Engineer: How does a small helical binder cover greasy side chains on a strand surface while accommodating the lysines and acidic loops around them? That is the problem posed by this PhnB-like domain-containing protein from the Bacteroidota/Chlorobiota group.

The target sequence is: MQLIPYLTFPGTCEQAMEFYATCLGGTIVTKTTYNDSPIDVPNEVSGRIFNSELQSGNLRIKASDDLPNHPMTPGSGISLYILIDDIDKCHSLFKDLSQNGKTLFPMKDGFGMLKDQFGTQWMIVLNKH

The starting 69-residue minibinder is: DEEEELLEEILEEIREELEEAQEKYDELEEAGDPALAEAIEDLREYIQALRPANNVYFDRLQRVRRRNQ

The two are predicted to dock like this:
């Protein structure tokens, strides 16, 4: 059994996933646009992301773009909780993900919370053995 | 134990900050001024972050206390 976050964006999925790949030191292993999908869409949105996946070690994140006439309600009760073994990596990841975003709880004794520039909430947590 | 004392200090700071932030939130909400909407939302997000932060530090404190028995 495995849990994988699935994120939905309002047309910013490619930018968000490239940003997360850079911050997490990962790669985008799958990326399909609506143009290459089995769904017919207007040409104006055919370049939006139908499906994508980021991998960084054991971490996997999936994401896609919504289509224009679908209302998006941002989730507020979910945070991506990342457990890290290295305090310096906690600080650097927190700083990188916070870029153009918002600190919710500043990094203190190996714990911090943030909302990134794309609206995703993160908890960055030092694994104290 | 120094770690136990640090965690107790962090938890007390969170408790005090939650009380102050909640009082400020209630004050701004009651004013009913549309110009304050962004400030109210920022404060609400901060208050919501303090609960999971408290829980993380509390779990660490309980772990340290078990080790010190």
């Amino acid at each position: 059994m495995q849990l994988i976050p699935y994120l939905t964006f309002p047309g910013t999925c490619e930018q968000a996933m490239e940003f997360y790949a850079t911050c997490l030191g990962g790669t985008i292993v799958t990326k399909t646009t609506y143009n290459d999908s089995p769904i017919d869409v207007p040409n104006e949105v055919s370049g939006r992301i139908f499906n994508s996946e980021l991998q960084s070690g054991n971490l996997r994140i999936k994401a896609s773009d919504d289509l224009p006439n679908h209302p998006m309600t941002p989730g507020s009760g979910i945070s991506l909780y990342i457990l890290i073994d290295d305090i310096d990596k906690c600080h650097s990841l927190f700083k990188d993900l916070s870029q153009n975003g918002k600190t919710l709880f500043p990094m203190k004794d190996g714990f911090g919370m943030l909302k990134d520039q794309f609206g995703t909430q993160w908890m960055i947590v030092l694994n104290k053995h | 134990d120094e770690e136990e004392e640090l965690l107790e200090e962090i938890l007390e700071e969170i408790r005090e900050e939650l009380e102050e932030a909640q009082e400020k939130y209630d004050e701004l909400e009651e004013a009913g001024d549309p110009a304050l909407a962004e400030a109210i939302e920022d404060l609400r997000e901060y208050i919501q972050a303090l609960r999971p932060a408290n829980n993380v530090y509390f779990d660490r404190l309980q772990r340290v206390r078990r080790r010190n028995q």

Analyst: Every structure and binding outcome here is a computer prediction, not a measurement.

Engineer: Take the binder edit N54A. N54, in helix 2, has no lasting contact with the target.

Analyst: The variant is expected to bind about as well as the start, which stays the best design so far. Alanine finds no partner either.

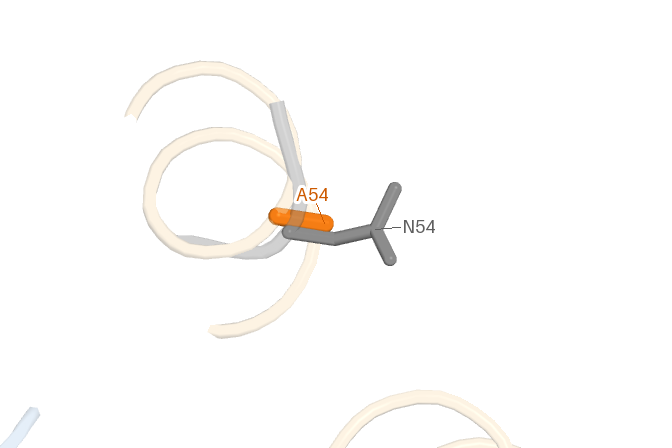
Binder edit N54A has no target residue close enough to draw; close-ups show old side chains in gray, new ones in orange and target residues in blue. Throughout, dashed lines are the polar contacts of just the one model drawn; a bond that most other predictions lack is treated as absent in the text.

Engineer: What about Y46G with Y57F, in helix 2? Y46 grazes target L104, while Y57 lies against target F105 and F111 and hydrogen-bonds to the K108 backbone.

Analyst: Predicted binding is unchanged, so neither is kept. Glycine loses the light contact, while F57 retains both aromatic partners without the hydrogen bond. The ring probably matters more than its hydroxyl.

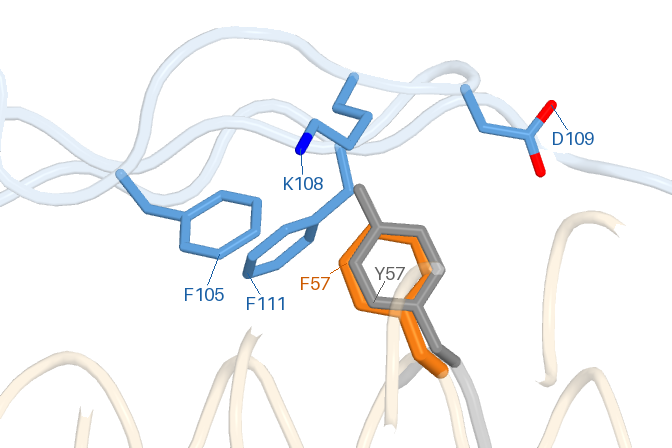
Y57F beside target F105, K108, D109 and F111.

Engineer: And Y57H with E45R? E45, also in helix 2, forms salt bridges with target K102 and K115.

Analyst: This is expected to be a weaker binder, with no reliable placement on the target. Arginine may repel the lysines, and histidine may suit the phenylalanines poorly; the effects can't be separated.

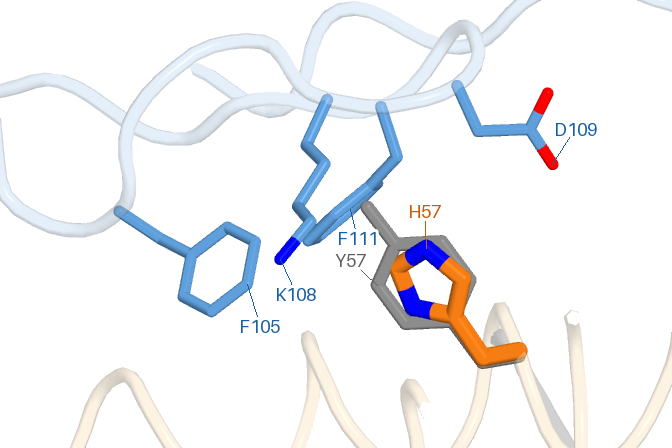
Y57H, overlaid on the earlier pose, near target F105, K108, D109 and F111.

Engineer: K24E reverses a charge in helix 1, at a residue that stays off the target.

Analyst: Expected binding holds level, and the edit is dropped. Glutamate also stays clear, presumably facing solvent.

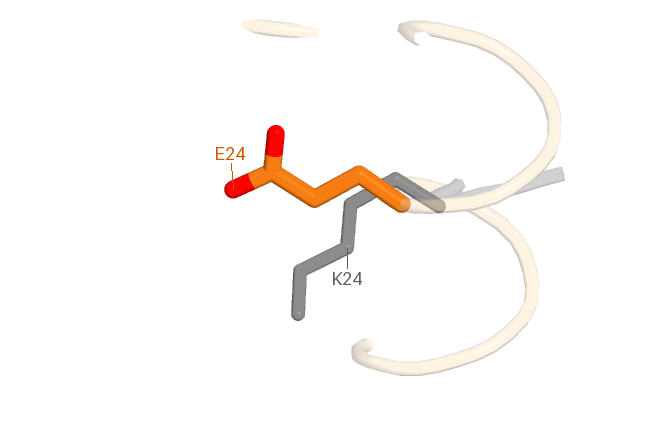
K24E, with no target residue near enough to draw.

Engineer: How does L6T fare? Binder L6, in helix 1, rests against target loop residue D109.

Analyst: It is predicted to be neither stronger nor weaker, so leucine stays. Threonine only brushes D109, and binder E3 loses its salt bridge to target K128, suggesting these contacts contribute little.

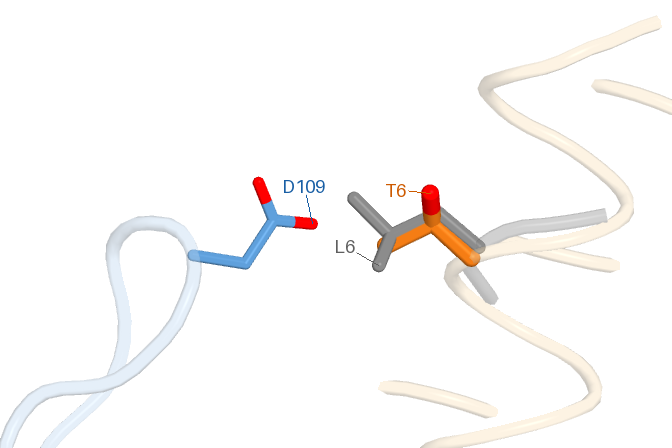
L6T beside target D109.

Engineer: Consider I10V, E13Q and D42Y. In helix 1, I10 leans on target K108 and E13 pairs with its charge; D42, in helix 2, pairs with target K102.

Analyst: A weaker binder is expected, and its position is uncertain. Removing acids opposite lysines is a plausible cause, though the shorter valine could contribute.

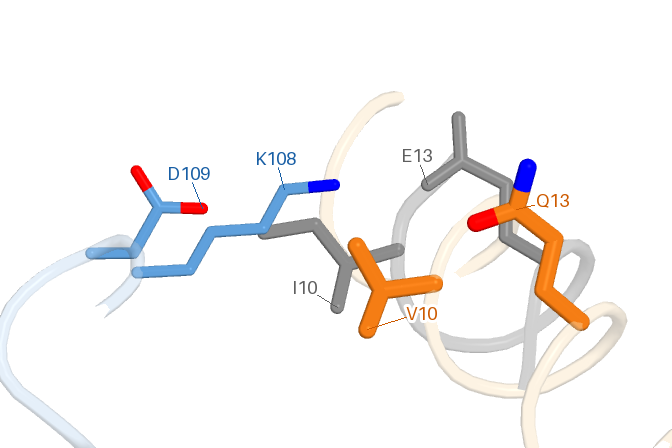
I10V and E13Q near target K108 and D109.

Engineer: What of E3D with A49G? E3 reaches target K128, and A49, in helix 2, nestles against target L104 and M113.

Analyst: The pair is expected to make a weaker binder, without a dependable pose. Aspartate may fall short of the lysine, while glycine removes a packing methyl and can loosen a helix.

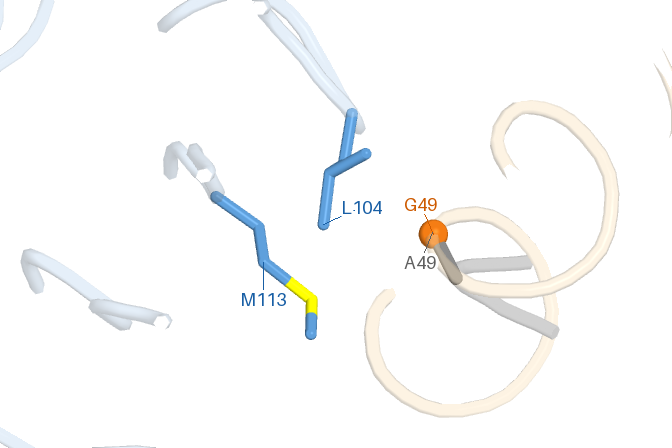
A49G beside target L104 and M113.

Engineer: P52L replaces a proline in helix 2 that touches target M113.

Analyst: This variant is expected to be a stronger binder and becomes the best design so far. L52 reaches both M113 and M123 on the target's strands. Binder E45 gains contact with target L104, while A49 leaves M113. Leucine probably covers the flexible, nonpolar methionines better, and may steady the helix.

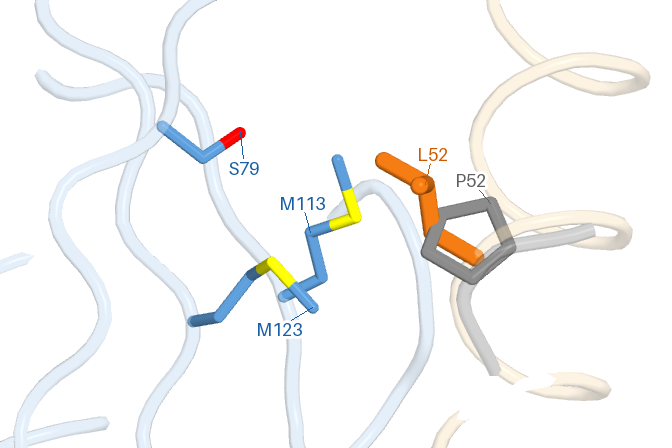
P52L near target S79, M113 and M123.

Engineer: On that background, what about L7V, E13D and A53M? L7, in helix 1, skims target D109, E13 pairs with K108, and A53, in helix 2, sits against target F105 and F111.

Analyst: Expect a much weaker binder, with no trustworthy pose. Methionine may crowd the phenylalanines, though the shortened helix 1 side chains could share the blame.

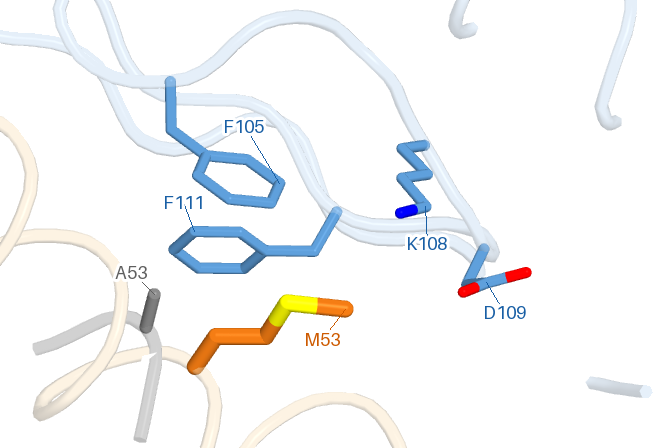
A53M near target F105, K108, D109 and F111.

Engineer: Then I14V, Y46E and R60F? I14, in helix 1, touches target F105, and Y46 grazes L104. R60, in helix 2, hydrogen-bonds to the target backbone at D109, G110 and L126, but lies against the like-charged K128.

Analyst: Together they are expected to give a stronger binder, and all carry forward. V14 keeps F105, E46 has no steady partner, and F60 settles against target G110, F111, V125 and K128. Binder Y57 adds packing with K108 and a hydrogen bond to the F111 backbone. Trading repulsion for nonpolar contact plausibly helps, but no edit is isolated.

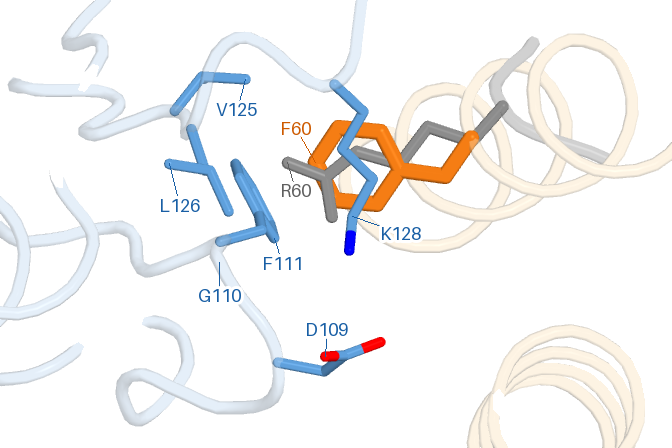
R60F among target D109, G110, F111, V125, L126 and K128.

Engineer: Suppose L6F, A53Q and F60A come together. L6 touches target D109, A53 faces the phenylalanines, and F60 fills the patch just described.

Analyst: The variant is expected to be a far weaker binder, and cannot be placed reliably. Alanine would uncover that patch, and glutamine may be too large and polar for its slot. L6F's share is unknown.

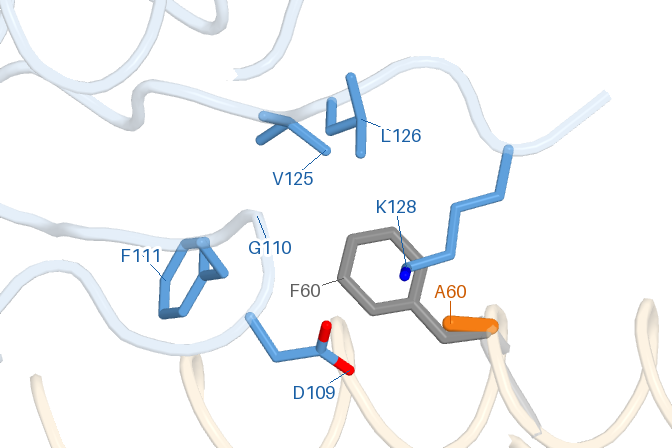
F60A, overlaid on the earlier pose, among target D109, G110, F111, V125, L126 and K128.

Engineer: And R63Q? R63, further along helix 2, just brushes target H129.

Analyst: No real change in binding is predicted, so arginine remains. Glutamine skims target K128 and H129, apparently too lightly to matter.

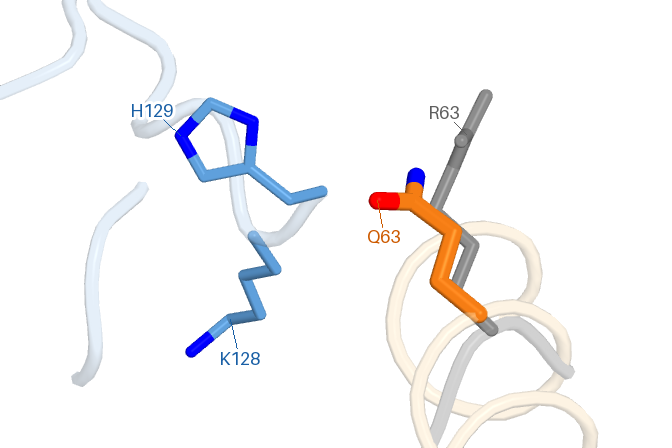
R63Q near target K128 and H129.

Engineer: What does F60I do alone, where the ring meets target G110, F111, V125 and K128?

Analyst: It is expected to yield a weaker binder. Isoleucine retains only K128, and binder D42 loses its salt bridge to target K102. Being hydrophobic seems insufficient here; the broad, flat ring probably supplies the reach.

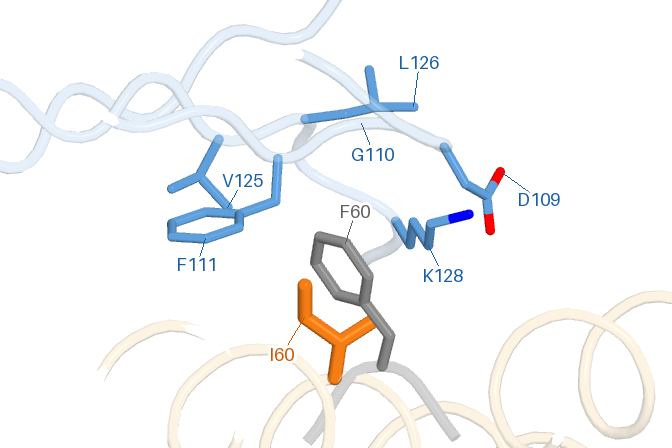
F60I among target D109, G110, F111, V125, L126 and K128.

Engineer: How about F60L at that spot, with Q48E and A53V? Q48, in helix 2, hydrogen-bonds to the target's S76 backbone, and A53 meets F105 and F111.

Analyst: A much weaker binder is expected. L60 likewise holds only K128, and E48 loses the hydrogen bond, probably because it cannot donate one. V53 still touches both phenylalanines, so the contacts don't show whether it adds harm.

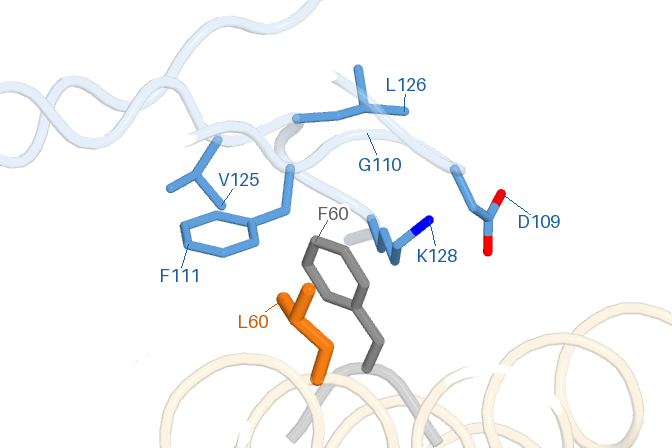
F60L among target D109, G110, F111, V125, L126 and K128.

Engineer: Take E45Q, V56A and Y57W, in helix 2. E45 meets target K102, K115 and L104, V56 touches F111, and Y57 lies against F105, K108 and F111.

Analyst: This combination is expected to be a far weaker binder, lacking a credible pose. Lost charge, reduced packing and an oversized ring are all possible causes.

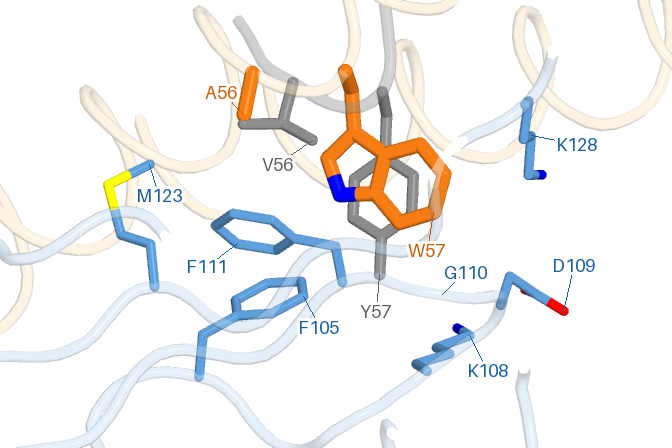
Y57W and V56A near target F105, K108, D109, G110, F111, M123 and K128.

Engineer: And L7E, E45M and Y57L? L7 skims target D109, E45 pairs with the lysines, and Y57 lies against the phenylalanines.

Analyst: Predicted binding is much weaker. E7 pairs with target K128 but approaches the acidic D109. M45 touches K102 without salt bridges, and L57 trades the phenylalanines for D109. Losing the acid and the ring likely outweighs the new pairing.

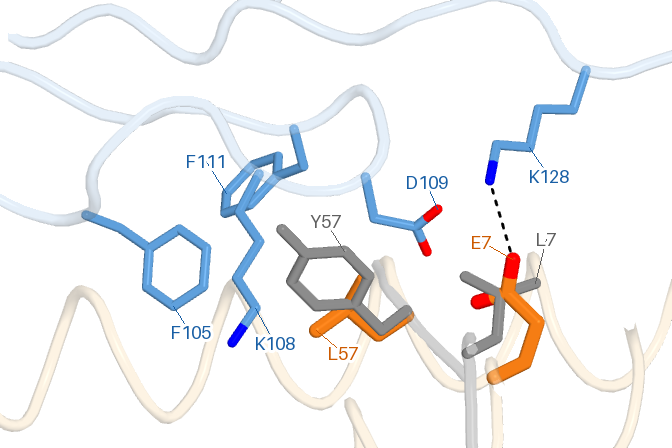
Y57L and L7E near target F105, K108, D109, F111 and K128.

Engineer: What about N54A with F58N? Neither helix 2 residue has a lasting target contact.

Analyst: The variant is expected to be a stronger binder, and both edits are kept. The pose shifts: A54 meets target I39, and N58 meets P38. In helix 1, binder L11 reaches P38, and L18 reaches target I39 and L67, while L6 leaves D109. Smaller side chains may let this loop approach. N54A alone was neutral earlier, so the gain probably depends on F58N or the intervening edits.

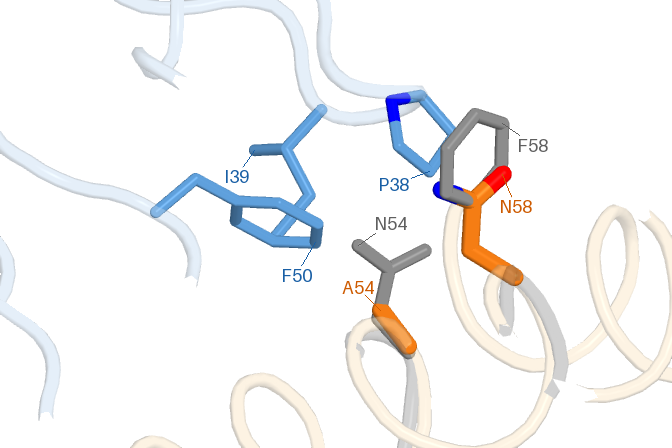
N54A and F58N near target P38, I39 and F50, with the old binder overlaid on the new pose.

Engineer: Which design is best overall?

Analyst: That last one, carrying I14V, Y46E, P52L, N54A, F58N and R60F. It is expected to be a far stronger binder than the start, with a confidently modelled interface.

Its sequence is: DEEEELLEEILEEVREELEEAQEKYDELEEAGDPALAEAIEDLREEIQALRLAANVYNDFLQRVRRRNQ

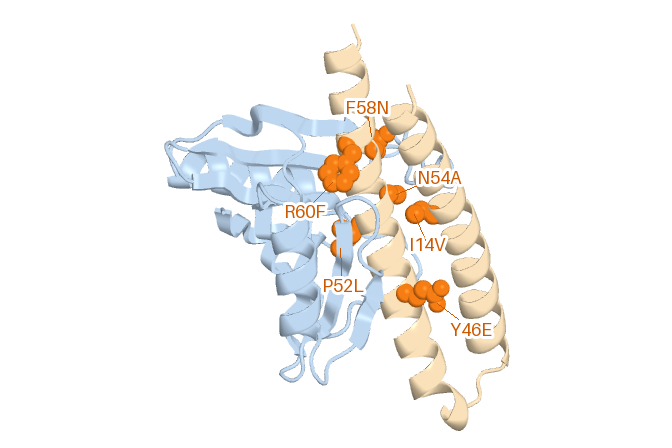
The final complex, with the target pale blue, the binder pale orange and side chains changed from the start as orange spheres.

Engineer: So what does this target want?

Analyst: The predictions favor a nonpolar core on helix 2: leucine at binder position 52 over target M113 and M123, and phenylalanine at 60 against G110, F111 and V125. Less directly, they favor an aromatic ring at 57, alanines at 49 and 53, and small residues at 54 and 58 beside the target's P38–I39 loop.

Around that core, binder acids E13, D42 and E45 meet target lysines. Binder R51 and N55 form hydrogen bonds in the final model, though neither was varied. The predictions argue against aliphatic replacements at 60. From combined edits only, they also discourage enlarging A53, replacing Y57 with histidine, tryptophan or leucine, and removing the acid at 45.